# Designing a minibinder against a colicin-like immunity protein

An arginine stands on one helix of this target's binding site, a positive charge with a glutamate and an aspartate among its neighbours. The target is a self-protective colicin-like immunity protein from an unclassified Butyrivibrio, possibly just one domain of it, and the binder has 64 residues. Every structure and change in binding described here comes from a computer model's assessment of predicted interfaces, not from measurement.

Target sequence: MEKVLGLFKELLQFFKNYGDSRITPQYKSLQGAIEYLESDALEEDKVDCIEACYRSLYPPREGLSEFYVFNKDADRMNEINSELERIKGELGRAVAAVLDQ

Starting binder: SLKDSLYLLGFLVEFIAVSLARRVRRAGREGLGVTEEEAEEIARRIEEEAERIKERIMELADAL

Here is the predicted structure of the unmutated complex.
Amino acid sequence: MEKVLGLFKELLQFFKNYGDSRITPQYKSLQGAIEYLESDALEEDKVDCIEACYRSLYPPREGLSEFYVFNKDADRMNEINSELERIKGELGRAVAAVLDQ
Amino acid sequence: SLKDSLYLLGFLVEFIAVSLARRVRRAGREGLGVTEEEAEEIARRIEEEAERIKERIMELADAL
């Protein structure tokens, strides 16, 4: 639970730093999910919230599957997108662990 | 903003659908008025209809 919350916050900050209108829906989903996870909601409902937020990050088209940050400096571009891929990988594993319970 | 509120509504639709589908699938596993096959069909239909609603909401938000 706390690991997913931390990774949602990391991803939200990443979008603040490097995002644009392409992922505004994902940004709002993260904000809503973080707020709900920090509330007094039941653990069962928080697990549903995590699943819903994760699904919202990966819609059938666009979303995180297709998001890439452009930078005119190739080394900087690779650094930025490697950070995104680290967050995505860790998040997928953390969410899977929560949902497997 | 109204745009932001619509994006949030799209997320809430997804959230409600996840919760309802889980409860329906649970009822099927526990034999509470539906078979597992019936429950899976209902849950999948809930998820499909919610996706359509979410898509419409996102389109409205994008237009603002």
């Amino acid at each position: 639970m706390e690991k997913v919350l931390g990774l949602f916050k990391e991803l939200l900050q990443f979008f603040k730093n490097y995002g644009d209108s392409r992922i505004t829906p994902q940004y709002k989903s993260l904000q809503g999910a973080i707020e709900y996870l920090e509330s007094d909601a039941l653990e069962e409902d928080k697990v549903d919230c995590i699943e819903a937020c994760y699904r919202s990050l990966y819609p059938p088209r666009e979303g995180l599957s297709e998001f890439y940050v452009f930078n005119k400096d190739a080394d900087r571009m690779n650094e930025i997108n490697s950070e995104l891929e680290r967050i995505k990988g860790e998040l997928g594993r953390a969410v899977a662990a929560v949902l497997d319970q | 903003s109204l745009k932001d509120s619509l994006y949030l509504l799209g997320f809430l639709v997804e959230f409600i659908a996840v919760s309802l589908a889980r409860r329906v699938r649970r009822a099927g596993r526990e034999g509470l008025g539906v078979t597992e096959e019936e429950a899976e069909e209902i849950a999948r239909r809930i998820e499909e209809e919610a996706e359509r609603i979410k898509e419409r909401i996102m389109e409205l938000a994008d237009a603002l």

That arginine is the target's R55. Binder helix 1 makes most of the starting contacts, running from the target's T24, P25 and K28, across a patch of small residues around G32 and A52, to the acidic E44 and D48. Helix 2 reaches R55 and P25. All edits are in the binder, and each variant is built from the best design so far and compared with it.

## Variant 1

What follows from F to Y at position 15 and S to F at position 19, both in helix 1?

Prediction: The pair is computed to be strongly unfavorable, so the starting design stays. Binder F15 rests against the target's Y36, D48 and C49, while S19 only grazes D48. The variant cannot be placed with confidence. An added hydroxyl and a new ring may crowd this area, but their effects cannot be separated.

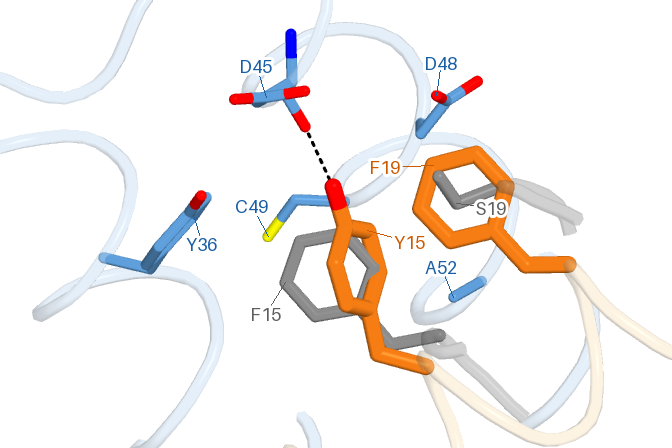
F to Y at position 15 and S to F at position 19 near target Y36, D48 and C49, with old side chains gray, new ones orange and target residues blue. The close-ups each come from a single predicted structure, whose polar contacts are dashed; the text counts only contacts that most of the models share.

## Variant 2

What does a charge reversal in helix 1, R to E at position 26, do?

Prediction: Predicted affinity is higher, and the edit is carried forward. Locally this is surprising, since a salt bridge to the target's E44 gives way to two neighbouring negative charges, and binder E47 also loses its bridge to R55. However, binder R22 gains a bridge to D45, and S19 now touches and hydrogen-bonds to D48. Those gains may outweigh the losses.

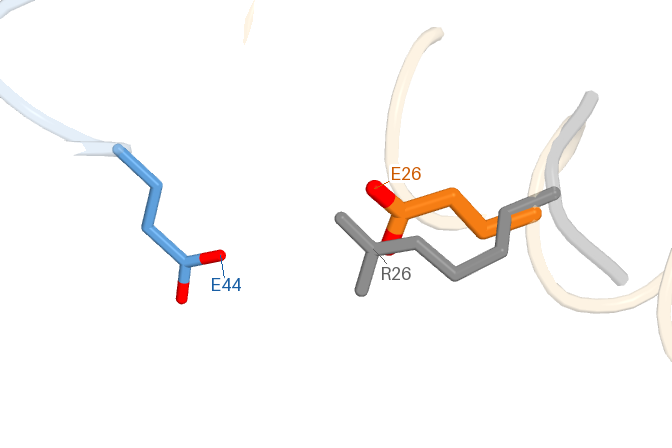
R to E at position 26, with target E44.

## Variant 3

How does helix 1 respond to F to L at position 11 and V to D at position 18?

Prediction: These edits are predicted to be severely damaging and are dropped. Binder F11 covers the target's S29, G32, A33, A52 and C53, and V18 lies against D48, E51, A52 and R55. No reliable pose emerges. Leucine may underfill the ring's space, and aspartate may be repelled by the two acids.

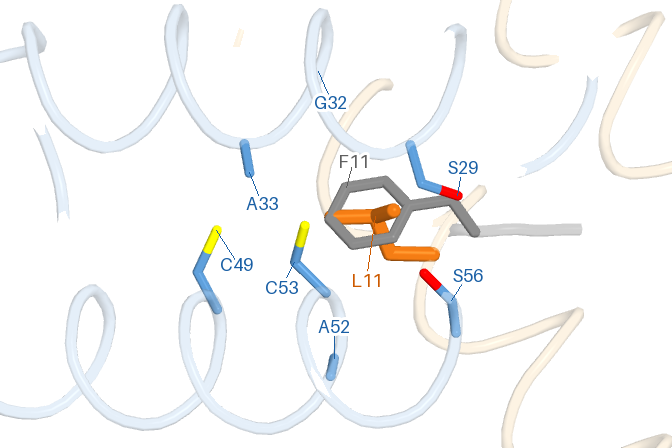
F to L at position 11, with target residues including G32, A33, A52 and C53.

## Variant 4

What about D to E at position 4 and A to M at position 21, both in helix 1?

Prediction: The combination is computed to be favorable, and both edits are kept. Binder E4 still leans on the target's K28, though without the aspartate's salt bridge. M21 brushes R55, where alanine had no steady contact. Binder E47 regains its bridge to R55, while S19 loses its hydrogen bond and packing with D48. These mixed changes do not clearly explain the gain.

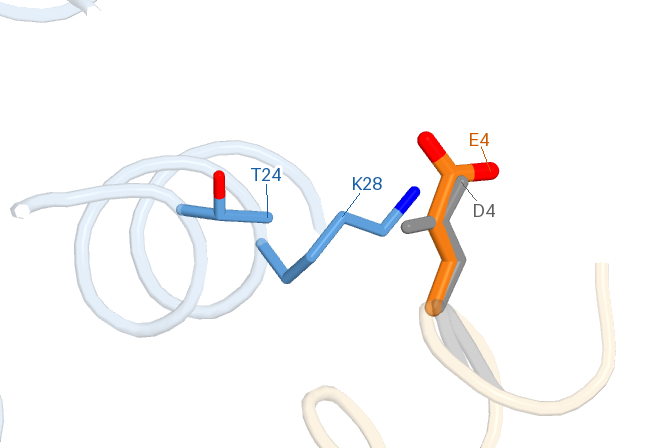
D to E at position 4, with target T24 and K28.

## Variant 5

Where do E to I at position 14, in helix 1, and E to D at position 47, in helix 2, take the design?

Prediction: Together they are predicted to be advantageous, giving a new best design so far. Binder I14 keeps the glutamate's packing against target A52 and R55 but gives up its salt bridge. D47 still bridges to R55 and the binder's own E51 joins it, while V18 loses touch with that arginine. Plausibly, helix 2 now satisfies the charge while isoleucine supplies a nonpolar surface, though neither edit is tested alone.

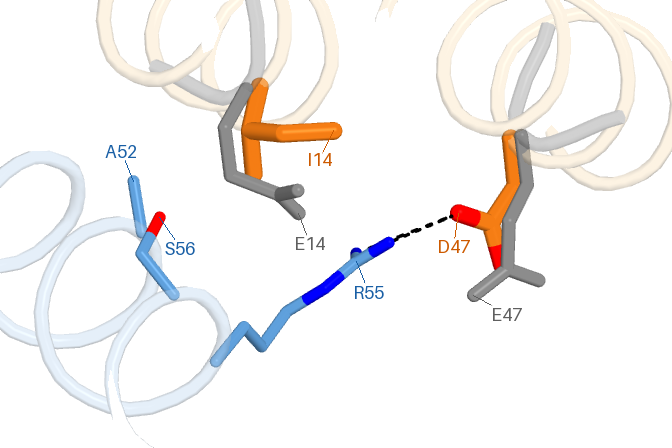
E to I at position 14 and E to D at position 47, with target A52, R55 and S56.

## Variant 6

What happens with the single edit I to K at position 14?

Prediction: Predicted affinity is much lower, so isoleucine stays. Packing against the target's A52 and R55 is replaced by a positive charge close to R55. Binder E51 loses its bridge to that arginine, and F15 loses contact with A52. Repulsion is the likely cause, and it seems to disturb the neighbours too.

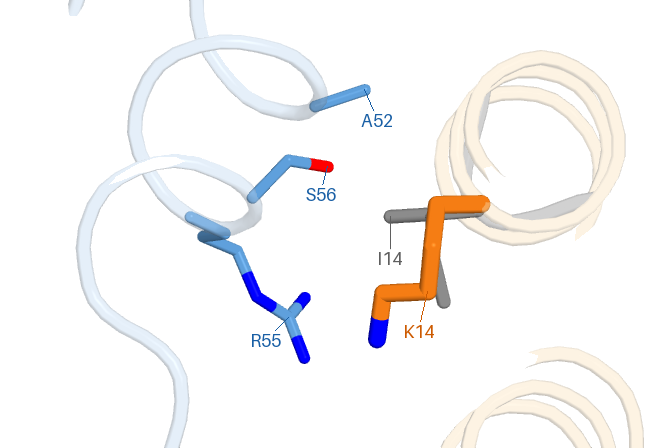
I to K at position 14, with target A52, R55 and S56.

## Variant 7

How do Y to W at position 7, in helix 1, and D to R at position 47 fare?

Prediction: The variant is computed to be highly unfavorable and is set aside. Binder Y7 sits against the target's T24, P25 and K28, and D47 pairs with R55. The new arrangement is too uncertain to read. An arginine facing R55 would turn attraction into repulsion, and the larger tryptophan may also fit poorly.

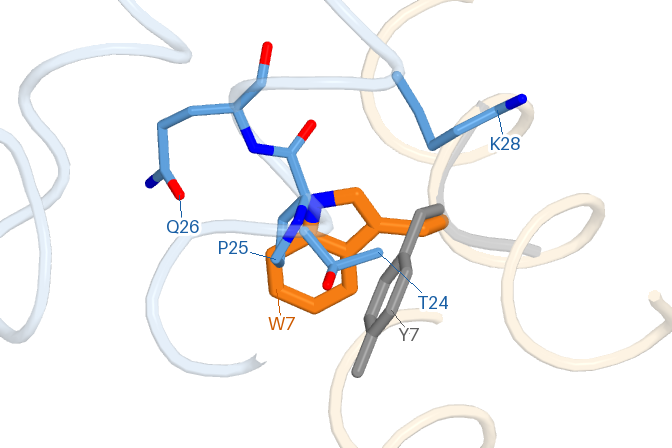
Y to W at position 7, overlaid on the earlier design's pose, with target T24, P25, Q26 and K28.

## Variant 8

What comes of I to H at position 14 with D to K at position 47?

Prediction: Heavy damage is predicted, and neither edit is kept. Both binder positions contact the target's R55 beforehand, one by packing and one by charge. The variant has no dependable pose. A polar ring and a positive lysine probably suit that arginine poorly, although the blame cannot be divided.

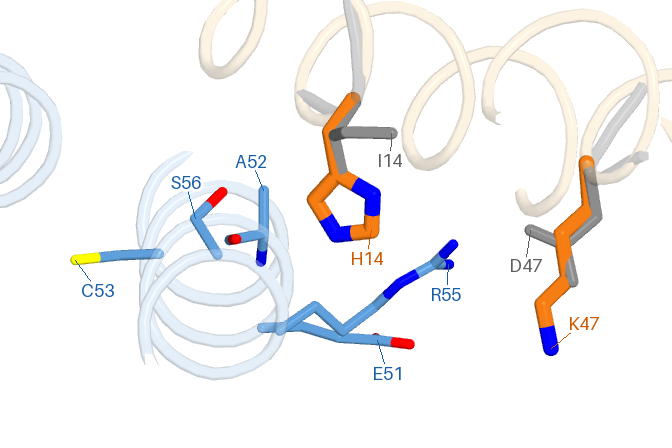
I to H at position 14 and D to K at position 47, overlaid on the earlier design's pose, with target residues including A52 and R55.

## Variant 9

What is the effect of E to D at position 4 and F to L at position 15?

Prediction: Predicted affinity is lower, and the best design so far stands. Binder D4 recovers its salt bridge to the target's K28. L15 still meets D48, C49 and A52 but no longer reaches Y36. Losing that aromatic contact is a reasonable explanation, though the edit at position 4 may contribute.

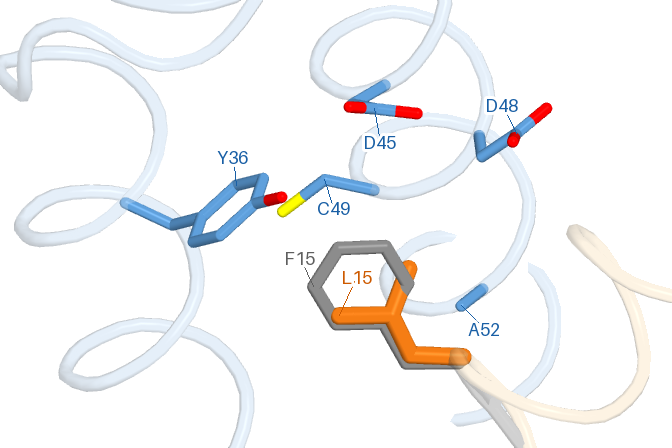
F to L at position 15, with target residues including Y36, D48, C49 and A52.

## Variant 10

How does the design take V to N at position 18 and E to I at position 26?

Prediction: This pair is computed to be very unfavorable and is discarded. Binder N18 hydrogen-bonds to the backbone of target D48 but loses valine's packing against E51 and A52, and F15 also comes away from A52. I26 removes the like charge near E44 and makes no steady contact. The new hydrogen bond seems a poor exchange for the lost packing.

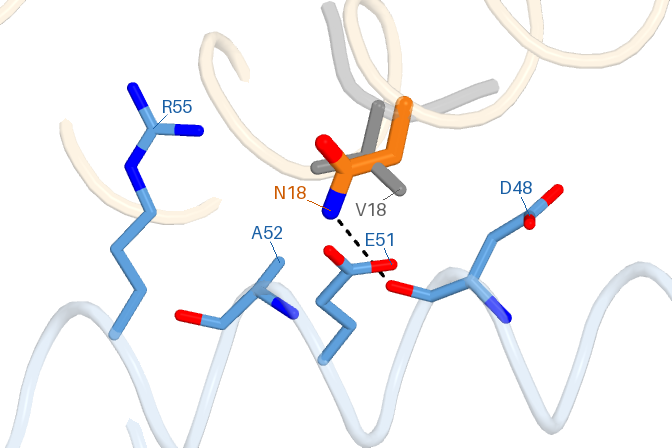
V to N at position 18, with target D48, E51, A52 and R55.

## Variant 11

What does E to D at position 26 do by itself?

Prediction: The edit is predicted to be tolerated, with essentially no change, so E26 remains. The shorter acid no longer sits close to the target's E44 and has no steady partner. This suggests that the like-charge approach costs little.

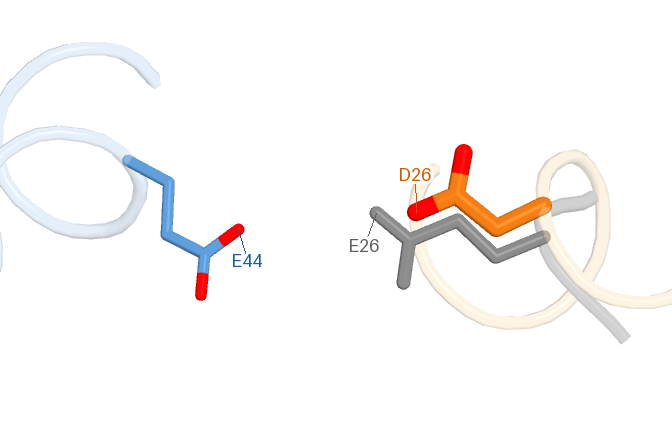
E to D at position 26, with target E44.

## Variant 12

And I to T at position 14 together with V to L at position 18?

Prediction: Predicted affinity is about the same, and the edits are not adopted. Binder T14 keeps the target's A52 but loses R55, while L18 retains all of valine's partners, D48, E51 and A52. Binder F15 loses A52, so that contact alone seems not to be decisive. Both positions appear to accept modest, uncharged replacements, at least in combination.

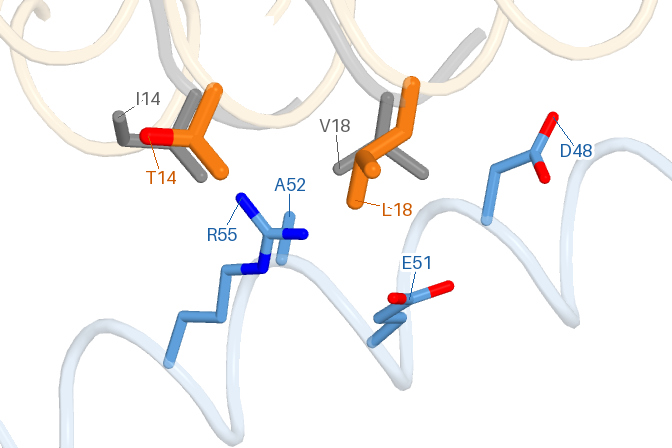
V to L at position 18 and I to T at position 14, with target D48, E51, A52 and R55.

## Variant 13

What results from E to Y at position 4 and S to K at position 19?

Prediction: Predicted affinity falls sharply, and both edits are left behind. Yet binder Y4 adds the target's T24 to its contact with K28, and K19 forms salt bridges with D45 and D48, where serine barely reached D48. The contacts do not explain the loss, a reminder that more of them need not mean a better design.

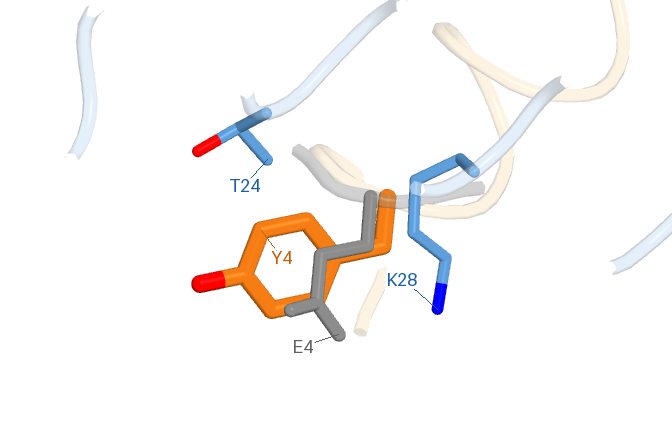
E to Y at position 4, with target T24 and K28.

## Variant 14

How do E to K at position 4 and F to Y at position 11 compare?

Prediction: They are computed to be unfavorable and are not retained. Binder K4 still touches the target's K28, now with a like charge. Y11 keeps most of the phenylalanine's contacts and hydrogen-bonds to the backbone of C49, but loses G32. Binder R23 gains a bridge to D45. The paired lysines or the altered seating of the ring could account for the decline.

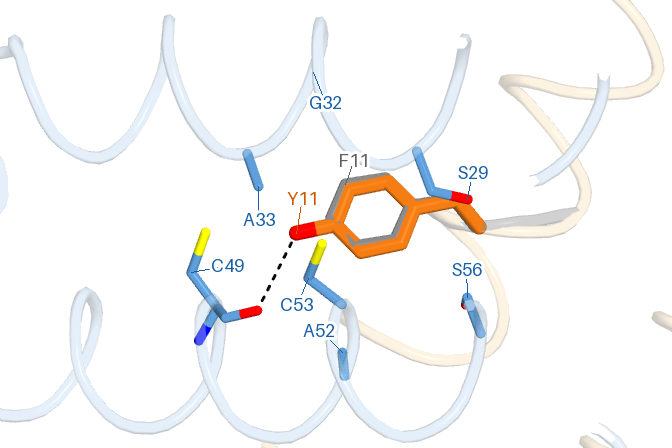
F to Y at position 11, with target residues including G32, A33, C49 and A52.

## Variant 15

What follows from I to Y at position 14 and, in helix 2, E to D at position 55?

Prediction: The edits are predicted to be very damaging, leaving the best design so far unchanged. Binder Y14 meets the target's R55 and S56 in place of A52 and R55, and F15 loses A52 as well. Shortening binder E55 removes its faint contact with target R61. The ring may be too bulky to settle over A52, though it is not tested alone.

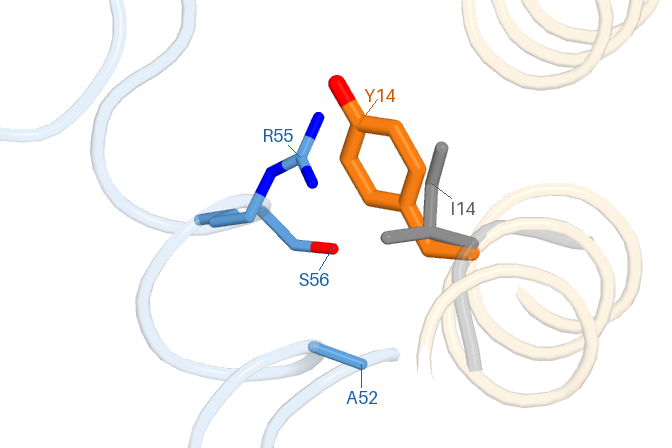
I to Y at position 14, with target A52, R55 and S56.

## Variant 16

What about V to K at position 18 and E to Y at position 55?

Prediction: Predicted affinity is far lower, and the variant is dropped. Beforehand, binder V18 nestles against the target's D48, E51 and A52, and binder E55 just reaches R61. No trustworthy pose remains. Lysine might seem suited to the two acids, but it may fit a compact site near R55 poorly, and the tyrosine's share is unknown.

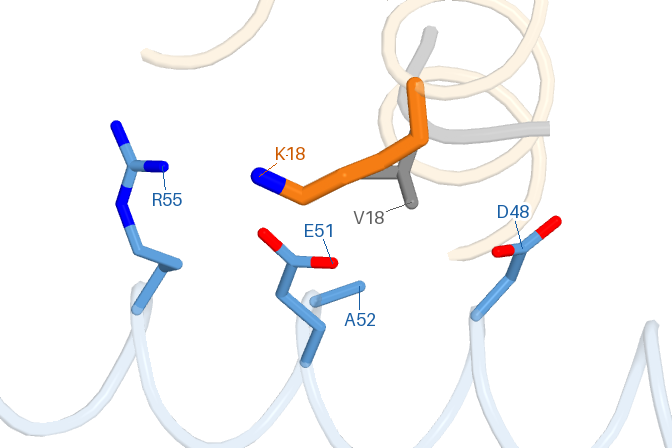
V to K at position 18, with target D48, E51, A52 and R55.

## Variant 17

How does helix 1 fare with L to Q at position 8 and R to L at position 22?

Prediction: A strongly unfavorable change is computed, so neither edit survives. Binder L8 only skims the target's K28 and G32, whereas R22 bridges to E44, D45 and D48. The variant's placement is uncertain. Leucine cannot make those bridges, a likely cost, and glutamine may add to it.

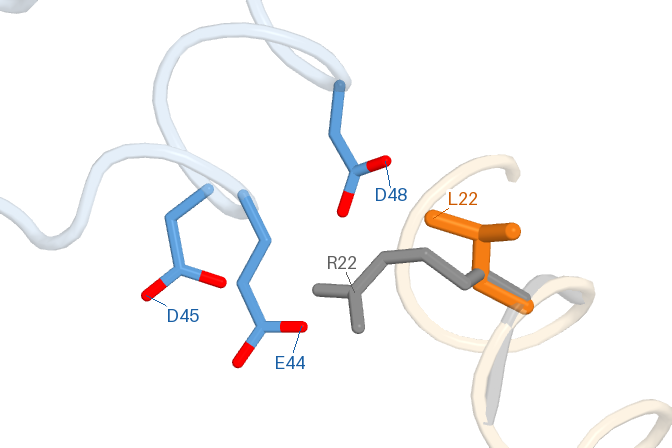
R to L at position 22, overlaid on the earlier design's pose, with target E44, D45 and D48.

## Variant 18

What does R to S at position 22 do alone?

Prediction: This edit is predicted to be damaging, and arginine stays. Serine offers a hydrogen bond to the target's D48 in place of packing and salt bridges across the acidic cluster. With no other edit involved, the loss points to the value of a long, positive side chain here.

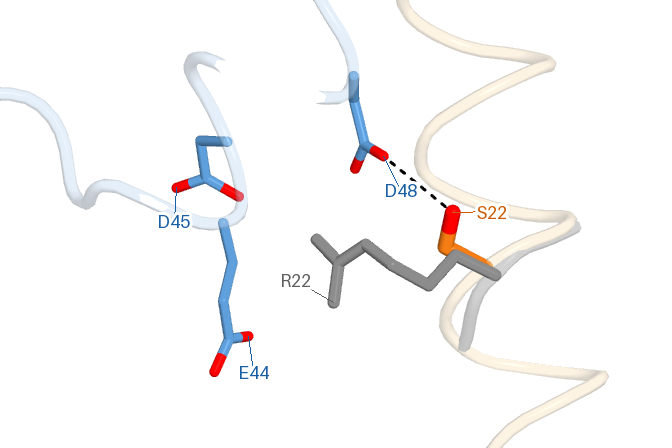
R to S at position 22, with target E44, D45 and D48.

## What this target wants

The best design overall is variant 5, with a confidently modelled interface and much higher predicted affinity than the start. It carries D to E at position 4, E to I at position 14, A to M at position 21, R to E at position 26 and E to D at position 47.

Final binder: SLKESLYLLGFLVIFIAVSLMRRVREAGREGLGVTEEEAEEIARRIDEEAERIKERIMELADAL

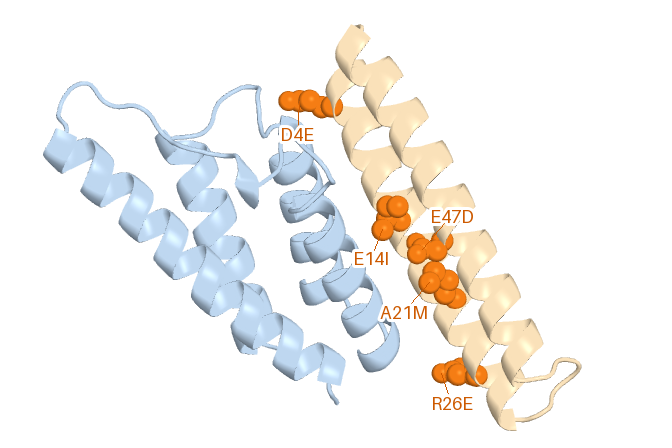
The whole final complex, with the target pale blue, the binder pale orange and the side chains that differ from the start as orange spheres.

The predictions favor a largely nonpolar stripe along binder helix 1: Y7 against the target's T24, P25 and K28, F11 over the small residues around G32 and A52, and F15 reaching Y36. Binder positions 14 and 18 suit modest, uncharged side chains, isoleucine and valine or, about equally, threonine and leucine. From helix 2, M58 adds packing against target P25.

Around that stripe, they favor binder R22 facing the target's E44, D45 and D48, and binder acids at 47 and 51 facing target R55. At binder position 26, either acid serves, and glutamate is preferred to arginine despite the lost salt bridge.

The clearest things to avoid are lysine at binder position 14 and the loss of R22. Evidence from paired edits also argues against a positive charge at 47, rings at 14, charged or polar residues at 18, bulky ones at 19, and replacing the aromatics at 7, 11 and 15. In these predictions, an extra hydrogen bond or salt bridge is no guarantee of a better design.